Scientist: The binder covers a mostly helical surface of the YHS domain protein from Pseudomonadota, where lysines border aromatic and aliphatic side chains.

The target sequence is: MKFKQFLVRITAALVLFSGAASASDYSTIALAVGGYDLVSYHKGSGPTSGNGHNLANHKGNIYAFSNAKNKSAFESNPEKYLPAYGGFCAYGASLGKKFYGDPTVYKVVDGTLYLNLDKKVQSIWNKDISGNISEANNLWSSIKYVPAAEL

The starting binder, a 63-residue minibinder, is: MSAKERRRREVKQYIMELYLKFQDQSDNVTEEEFHELFDYLVERADELTDEQIFQIVKLFLSQ

Computed backbone of the complex, before any changes:
Amino acid sequence: MKFKQFLVRITAALVLFSGAASASDYSTIALAVGGYDLVSYHKGSGPTSGNGHNLANHKGNIYAFSNAKNKSAFESNPEKYLPAYGGFCAYGASLGKKFYGDPTVYKVVDGTLYLNLDKKVQSIWNKDISGNISEANNLWSSIKYVPAAEL
Amino acid sequence: MSAKERRRREVKQYIMELYLKFQDQSDNVTEEEFHELFDYLVERADELTDEQIFQIVKLFLSQ
Repeated sequence: MKFKQFLVRITAALVLFSGAASASDYSTIALAVGGYDLVSYHKGSGPTSGNGHNLANHKGNIYAFSNAKNKSAFESNPEKYLPAYGGFCAYGASLGKKFYGDPTVYKVVDGTLYLNLDKKVQSIWNKDISGNISEANNLWSSIKYVPAAEL
Repeated sequence: MSAKERRRREVKQYIMELYLKFQDQSDNVTEEEFHELFDYLVERADELTDEQIFQIVKLFLSQ
């Protein structure tokens, strides 16, 4: 790479940084947990997609709900409905690792929502759910604020 | 934690890392087949080297 081309690339990157702080024009609102209604996970029929009319902001994350009743239930007690381990794979958490948690690969155990990376990993987790939960709970405080790449 | 328990955890972590590394090939393997592979390797964690585990996982996922 010629030195002048290097300087041009750095200058362009600086201009892009100055524009990156602008608010979205409403087209790119990222929904937590894939936009699935967190209350609906507990209803036996499986999760339903939330909608844009029933949104809640909780600690900077946007959650969508199927209806106003579920939104209100979440807002009244968010910790009851939030997935364990920040929504990371519950099996990964039992190993001290942060892997993706698929919003469609889940289980509710004793009123708490757990996600897994995929169905294959969930089958491993299912072999000893109580032991995996216990180990993940023991480890979570030490890894909660550690980036996944550093684990 | 005993040395055996530590090695079992390390093997589980390594299998998961390899699984994610070869994730685009994981559709070749059923849930039951992956479960059996996982159990086989973990049960033999103190008998297998990381290189042997790598080769077994790679061959299995590359069916």

Colleague: Its first helix lies across the target's L95, F99 and L117, and its second across Y91 and I124. All structures and binding outcomes here are computed, not measured. Each variant is compared with the parent sequence, the best design so far. Substituted residues are the binder's, and the partners they touch are the target's.

Scientist: Y19, in the first helix, hydrogen-bonds to D118 and rests against L117, K120 and V121. I'm worried Y19H might wreck binding. Should I be?

Colleague: No, predicted binding improves greatly, and this becomes the parent sequence. Histidine keeps the hydrogen bond and the K120 contact but leaves L117 and V121. A smaller polar ring may suit this charged edge, though the contacts alone don't explain the gain.

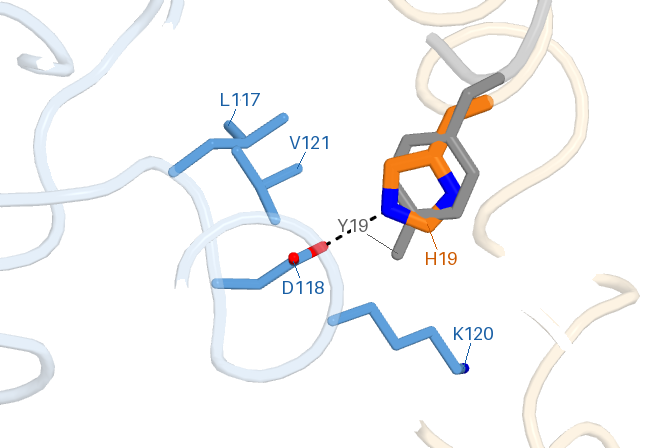
Y19H beside the target's L117, D118, K120 and V121, with the old side chain gray, the new one orange and target residues blue. Only one of the repeated predictions is pictured each time, with dashes for its possible hydrogen bonds; the text follows the consensus of the predictions, so the two can differ.

Scientist: Loop residue D27 has no steady partner. Could D27E give a tighter hold?

Colleague: No, the predicted hold stays similar. The longer acid finds no partner either, so D27 stays.

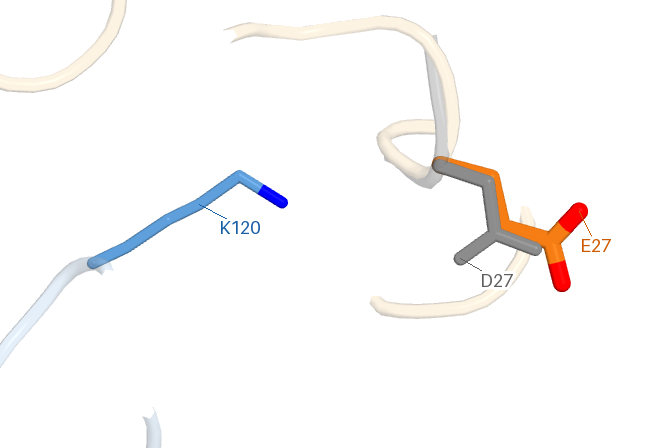
D27E near the target's K120.

Scientist: D39, in the second helix, pairs with K127 in the starting design but has no steady contact in this parent. Should we expect D39E to help?

Colleague: No, expect no meaningful change. Glutamate makes no lasting contact here either, and the parent is kept.

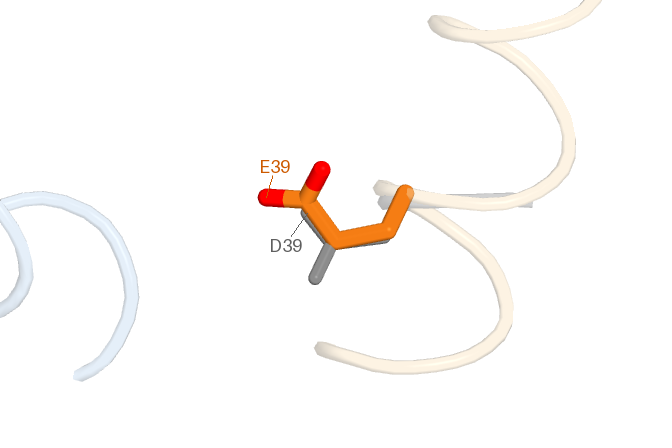
D39E, with no target residue close enough to draw.

Scientist: Q13 hydrogen-bonds to L95's backbone, M16 touches Y91, F99 and V121, L20 meets L117, and F34 meets K120 and I124. Combining Q13M, M16Q, L20V and F34L would impair recognition. True?

Colleague: True, predicted recognition falls sharply, with no reliable placement of the binder. Losing a hydrogen bond, making a greasy contact polar and shrinking hydrophobic side chains could each contribute.

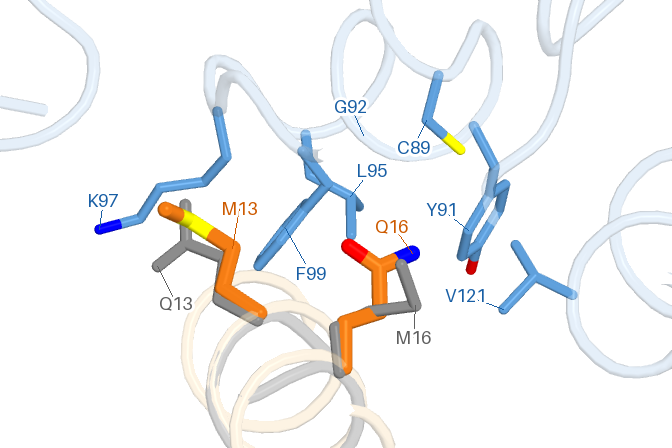
M16Q and Q13M overlaid on the parent pose, near the target's Y91, L95 and F99.

Scientist: K12 touches L95, E17 forms a salt bridge with K97, E31 lies against K119 and K120, and F38 against Y91 and I124. Should K12R, E17R, E31T and F38E worry me?

Colleague: Yes, binding is predicted to worsen greatly, and the pose is uncertain. Plausibly, arginine repels K97 and glutamate suits F38's hydrophobic patch poorly.

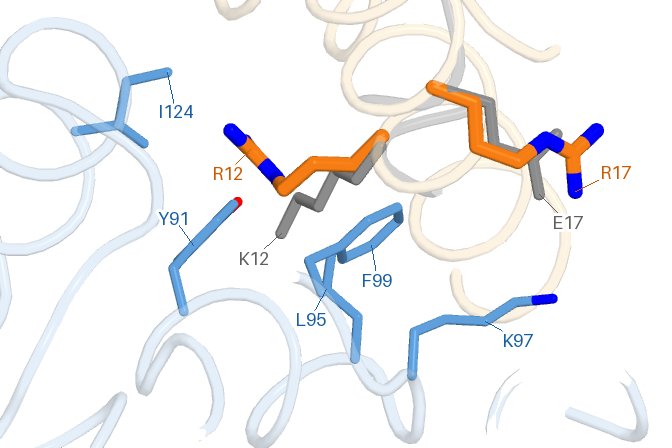
E17R and K12R overlaid on the parent pose, near the target's L95, K97 and F99.

Scientist: Loop residue T30 only grazes K120. Could T30W, with E17Q, L20V and E31D at the contacts we've discussed, tighten the hold?

Colleague: No, the modelled hold is far looser, with no dependable pose. Neutralizing the partner of K97 and shortening the side chain against L117 are possible causes.

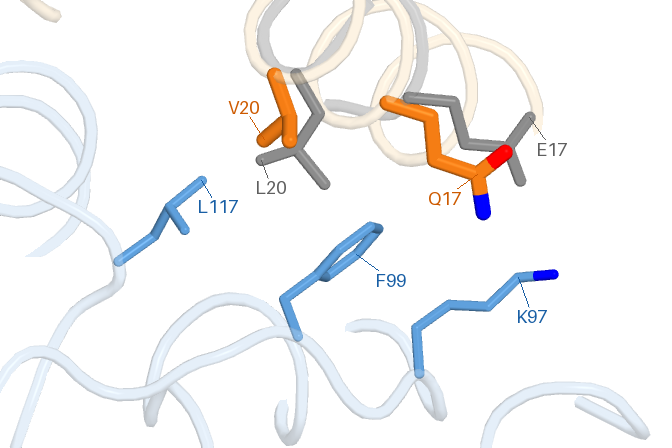
E17Q and L20V overlaid on the parent pose, near the target's K97, F99 and L117.

Scientist: Q25 has no steady partner, while V29's backbone hydrogen-bonds to K120. If we introduce Q25E and V29I, plus Q13R and M16F facing L95 and F99, should the binder improve?

Colleague: No, expect a steep decline. I29 keeps the backbone bond and F16 reaches additional residues, but R13 loses the bond to L95 and brings positive charge near K97. E17 also leaves F99. Repulsion and crowding may outweigh the added contact.

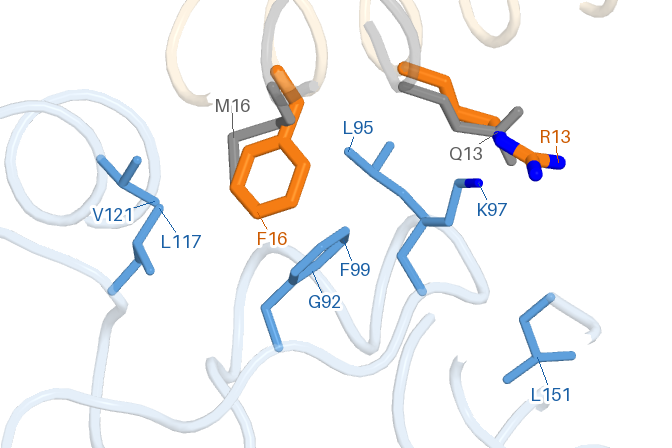
M16F and Q13R near the target's L95, K97, F99 and V121.

Scientist: M16 and F38 both touch Y91, and E17 pairs with K97. I'd say M16Y, E17Q and F38Y together impair recognition. True?

Colleague: True, the predicted loss is large and the placement unreliable. The new hydroxyls may fit poorly among hydrophobic neighbors, and glutamine cannot form the salt bridge.

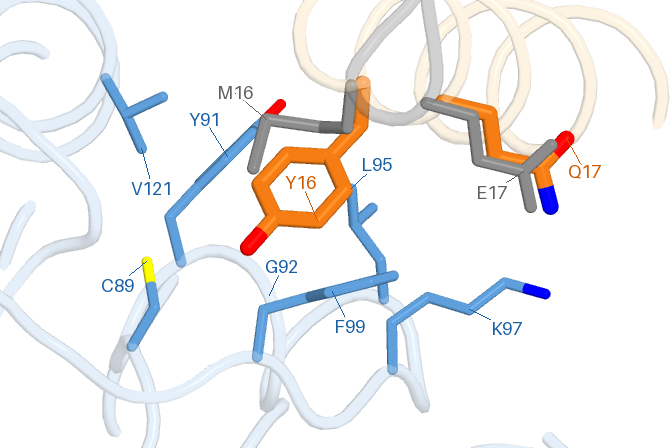
M16Y and E17Q near the target's Y91, K97 and F99.

Scientist: Besides pairing with K97, E17 rests on F99. Could E17Y alone wreck binding?

Colleague: Yes, predicted binding is much worse. The salt bridge disappears, tyrosine only brushes F99, and the binder shifts. This single substitution suggests that the acid matters.

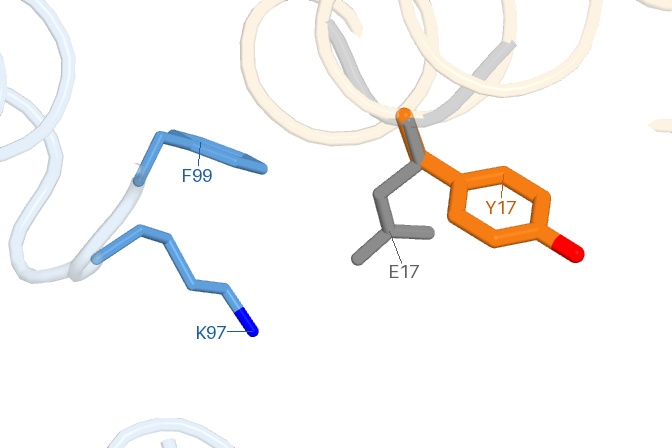
E17Y beside the target's K97 and F99.

Scientist: S26's backbone hydrogen-bonds to K120, L20 meets L117, and F34 and F38 both touch I124. Could L20F, S26D, F34L and F38L grip more tightly?

Colleague: No, the computed grip is far looser, and no trustworthy pose emerges. Leucines may underfill the space around I124, though the other substitutions could also be responsible.

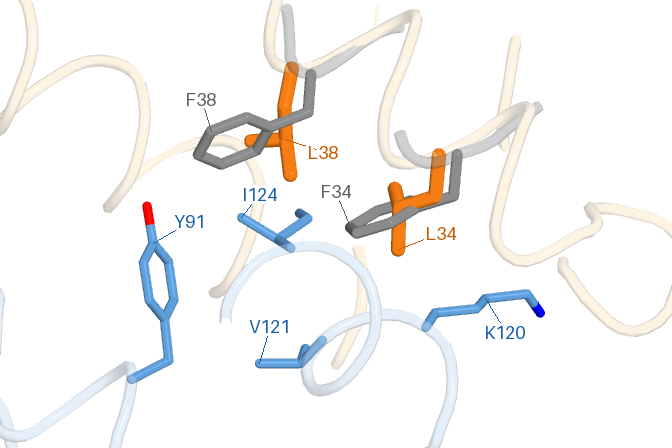
F34L and F38L overlaid on the parent pose, near the target's Y91, K120 and I124.

Scientist: K12 lies against L95. Should we expect improvement from K12R alone?

Colleague: No, expect a large decline. Arginine still touches L95, but the pose shifts, and the binder's E36, L37 and Y40 meet the target's F3. The local contacts don't explain why a change that preserves charge costs so much.

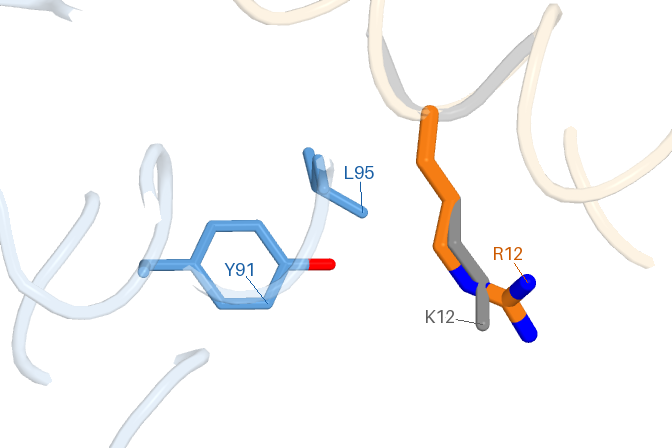
K12R near the target's Y91 and L95, with the old binder overlaid on the new pose.

Scientist: Q13 bonds to L95, D27 is free, E31 touches K119 and K120, and F38 touches Y91. Would Q13E, D27N, E31H and F38Y impair recognition?

Colleague: Yes, severely in the prediction, which cannot place the binder with confidence. Glutamate cannot donate glutamine's hydrogen bond, and histidine removes an acid beside lysines, so either may contribute.

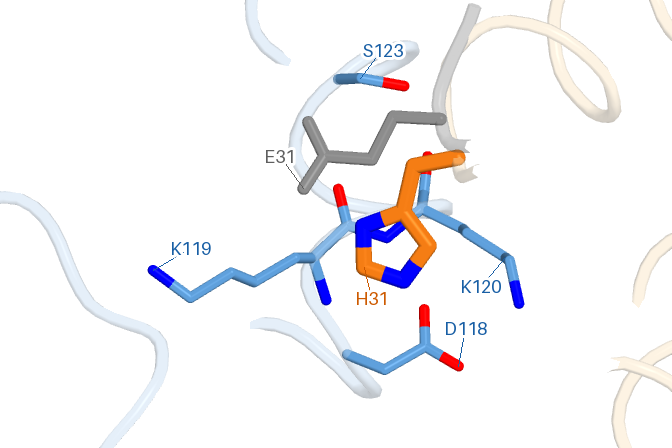
E31H overlaid on the parent pose, near the target's K119, K120 and S123.

Scientist: R9 pairs with E135, K12 touches L95, H19 bonds to D118, and H35 meets I124 and K127. Should I fear R9D, K12Q, H19M and H35D?

Colleague: Yes, binding is predicted to suffer badly, with no settled pose. Aspartate at 9 could repel E135, and methionine cannot replace histidine's hydrogen bond.

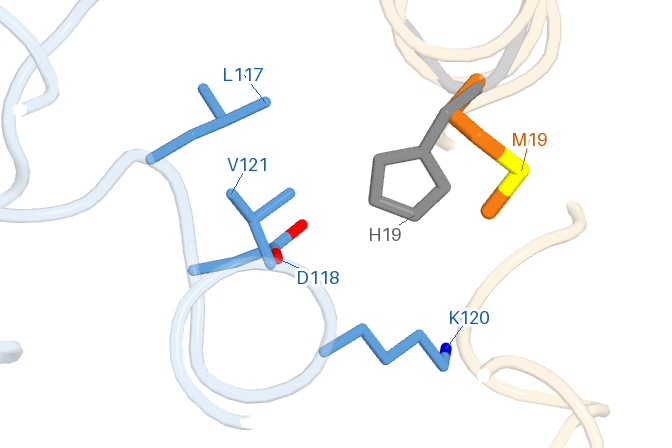
H19M overlaid on the parent pose, near the target's D118 and K120.

Scientist: H19, S26 and E31 all contact K120, and H35 touches K127. Could H19Y, S26D, E31W and H35E tighten the hold?

Colleague: No, the predicted hold is much looser, although D26 and E35 form salt bridges with K120 and K127, and W31 lies against K119 and K120. Tyrosine regains its original contacts, and undoing Y19H probably accounts for some of the loss.

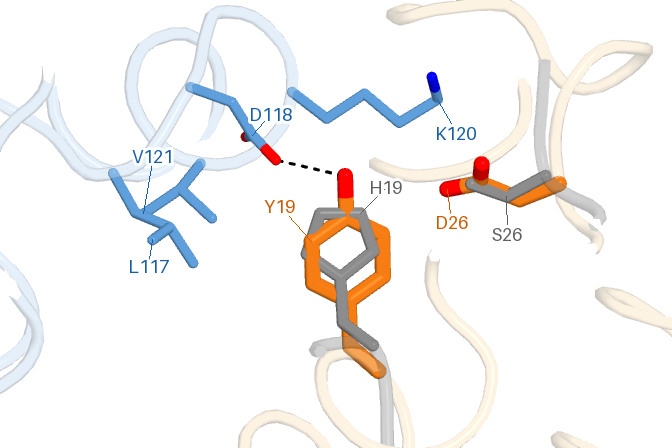
H19Y and S26D near the target's L117, D118, K120 and V121.

Scientist: K12 sits on L95, E31 on K119 and K120, and F38 on Y91 and I124. Should K12Q, E31D and F38R improve things?

Colleague: No, expect a marked decline and an uncertain pose. A charge on F38's hydrophobic patch is one suspect, though it isn't tested alone.

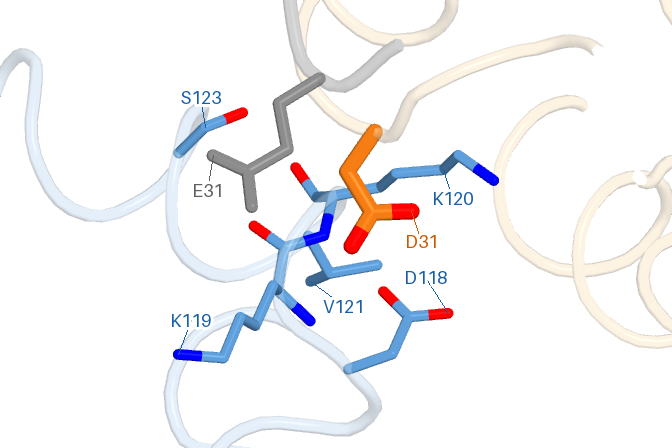
E31D overlaid on the parent pose, near the target's K119, K120 and S123.

Scientist: V29 and E31 flank K120, while F38 covers I124. V29E, E31M and F38Q would impair recognition. True?

Colleague: True, predicted recognition is far poorer, and the binder's position is doubtful. Polar replacements at 29 and 38 may sacrifice useful nonpolar packing.

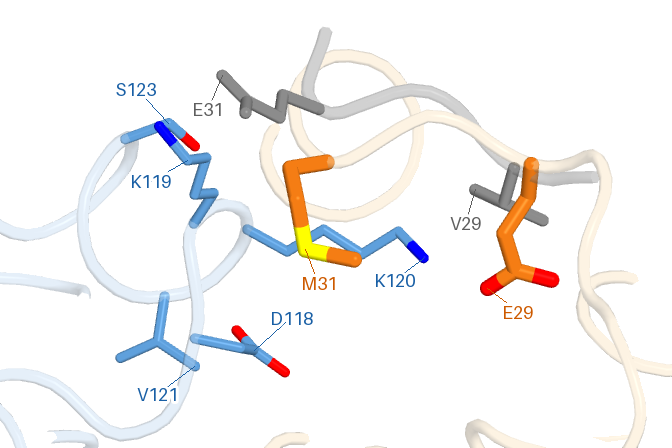
E31M and V29E overlaid on the parent pose, near the target's K119 and K120.

Scientist: M16 contacts Y91, F99 and V121, V29 contacts K120, and H35 contacts I124 and K127. Might M16I, V29I and H35V wreck binding?

Colleague: No, they are predicted to enhance it, and this becomes the parent sequence. I16 retains Y91 and F99, I29 keeps its hold on K120, and V35 meets S123 and K127. E31 gains a hydrogen bond to S123, while H19 packs less against D118. Branched hydrophobic side chains may fit more neatly, but the credit belongs to the set.

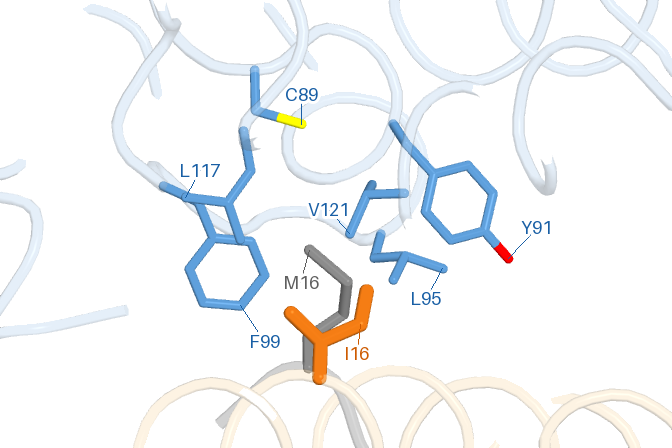
M16I near the target's Y91, F99 and V121.

Scientist: In this parent, D39 pairs with K127 again, while A3, N28 and L61 have no steady partners. Could A3P, N28D, D39E and L61Y give a tighter hold?

Colleague: Yes, the predicted hold is tighter, and the substitutions are kept. E39 maintains the salt bridge, V35 moves from K127 to I124, and the other new residues stay off the target. D39E alone is neutral in the earlier parent, and the contacts don't clearly explain this gain.

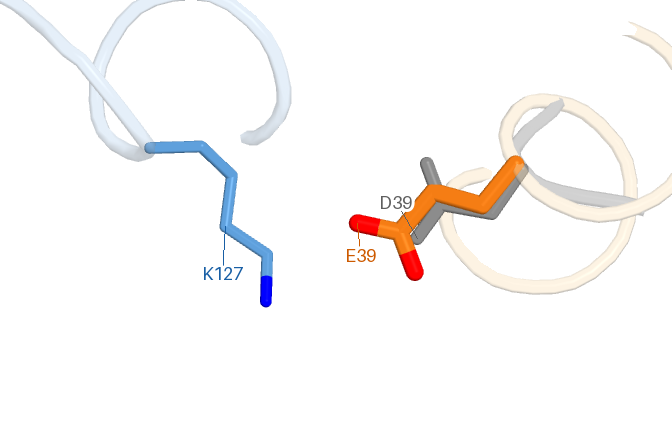
D39E beside the target's K127, with the old binder overlaid on the new pose.

Scientist: Which design comes out best?

Colleague: That last variant, which has a confidently modelled interface and far better predicted binding than the start: MSPKERRRREVKQYIIELHLKFQDQSDDITEEEFVELFEYLVERADELTDEQIFQIVKLFYSQ

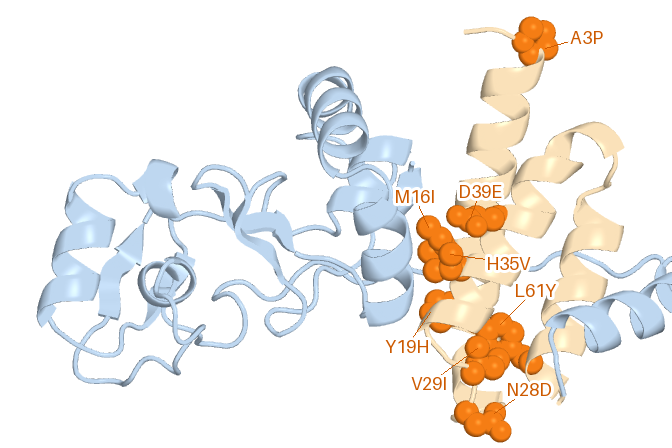
The final complex, with the target pale blue, the binder pale orange and side chains that differ from the start as orange spheres.

Scientist: So what does this target want from a binder?

Colleague: The predictions favor a hydrophobic center, with the binder's I16, L20, F34, V35 and F38 covering the target's Y91, F99, L117 and I124. Around it, they favor acids at 17 and 39 for K97 and K127, Q13 bonding to L95's backbone, and E31 bonding to S123. Histidine at 19 faces D118, lysine at 12 lies on L95, and the backbone at 29 holds K120.

The clearest things to avoid are tyrosine at 17 or 19 and arginine at 12, each compared in isolation. The predictions also disfavor polar or charged residues in the center, aromatic bulk at 16 and positive charge near K97, though that evidence comes only from combined substitutions.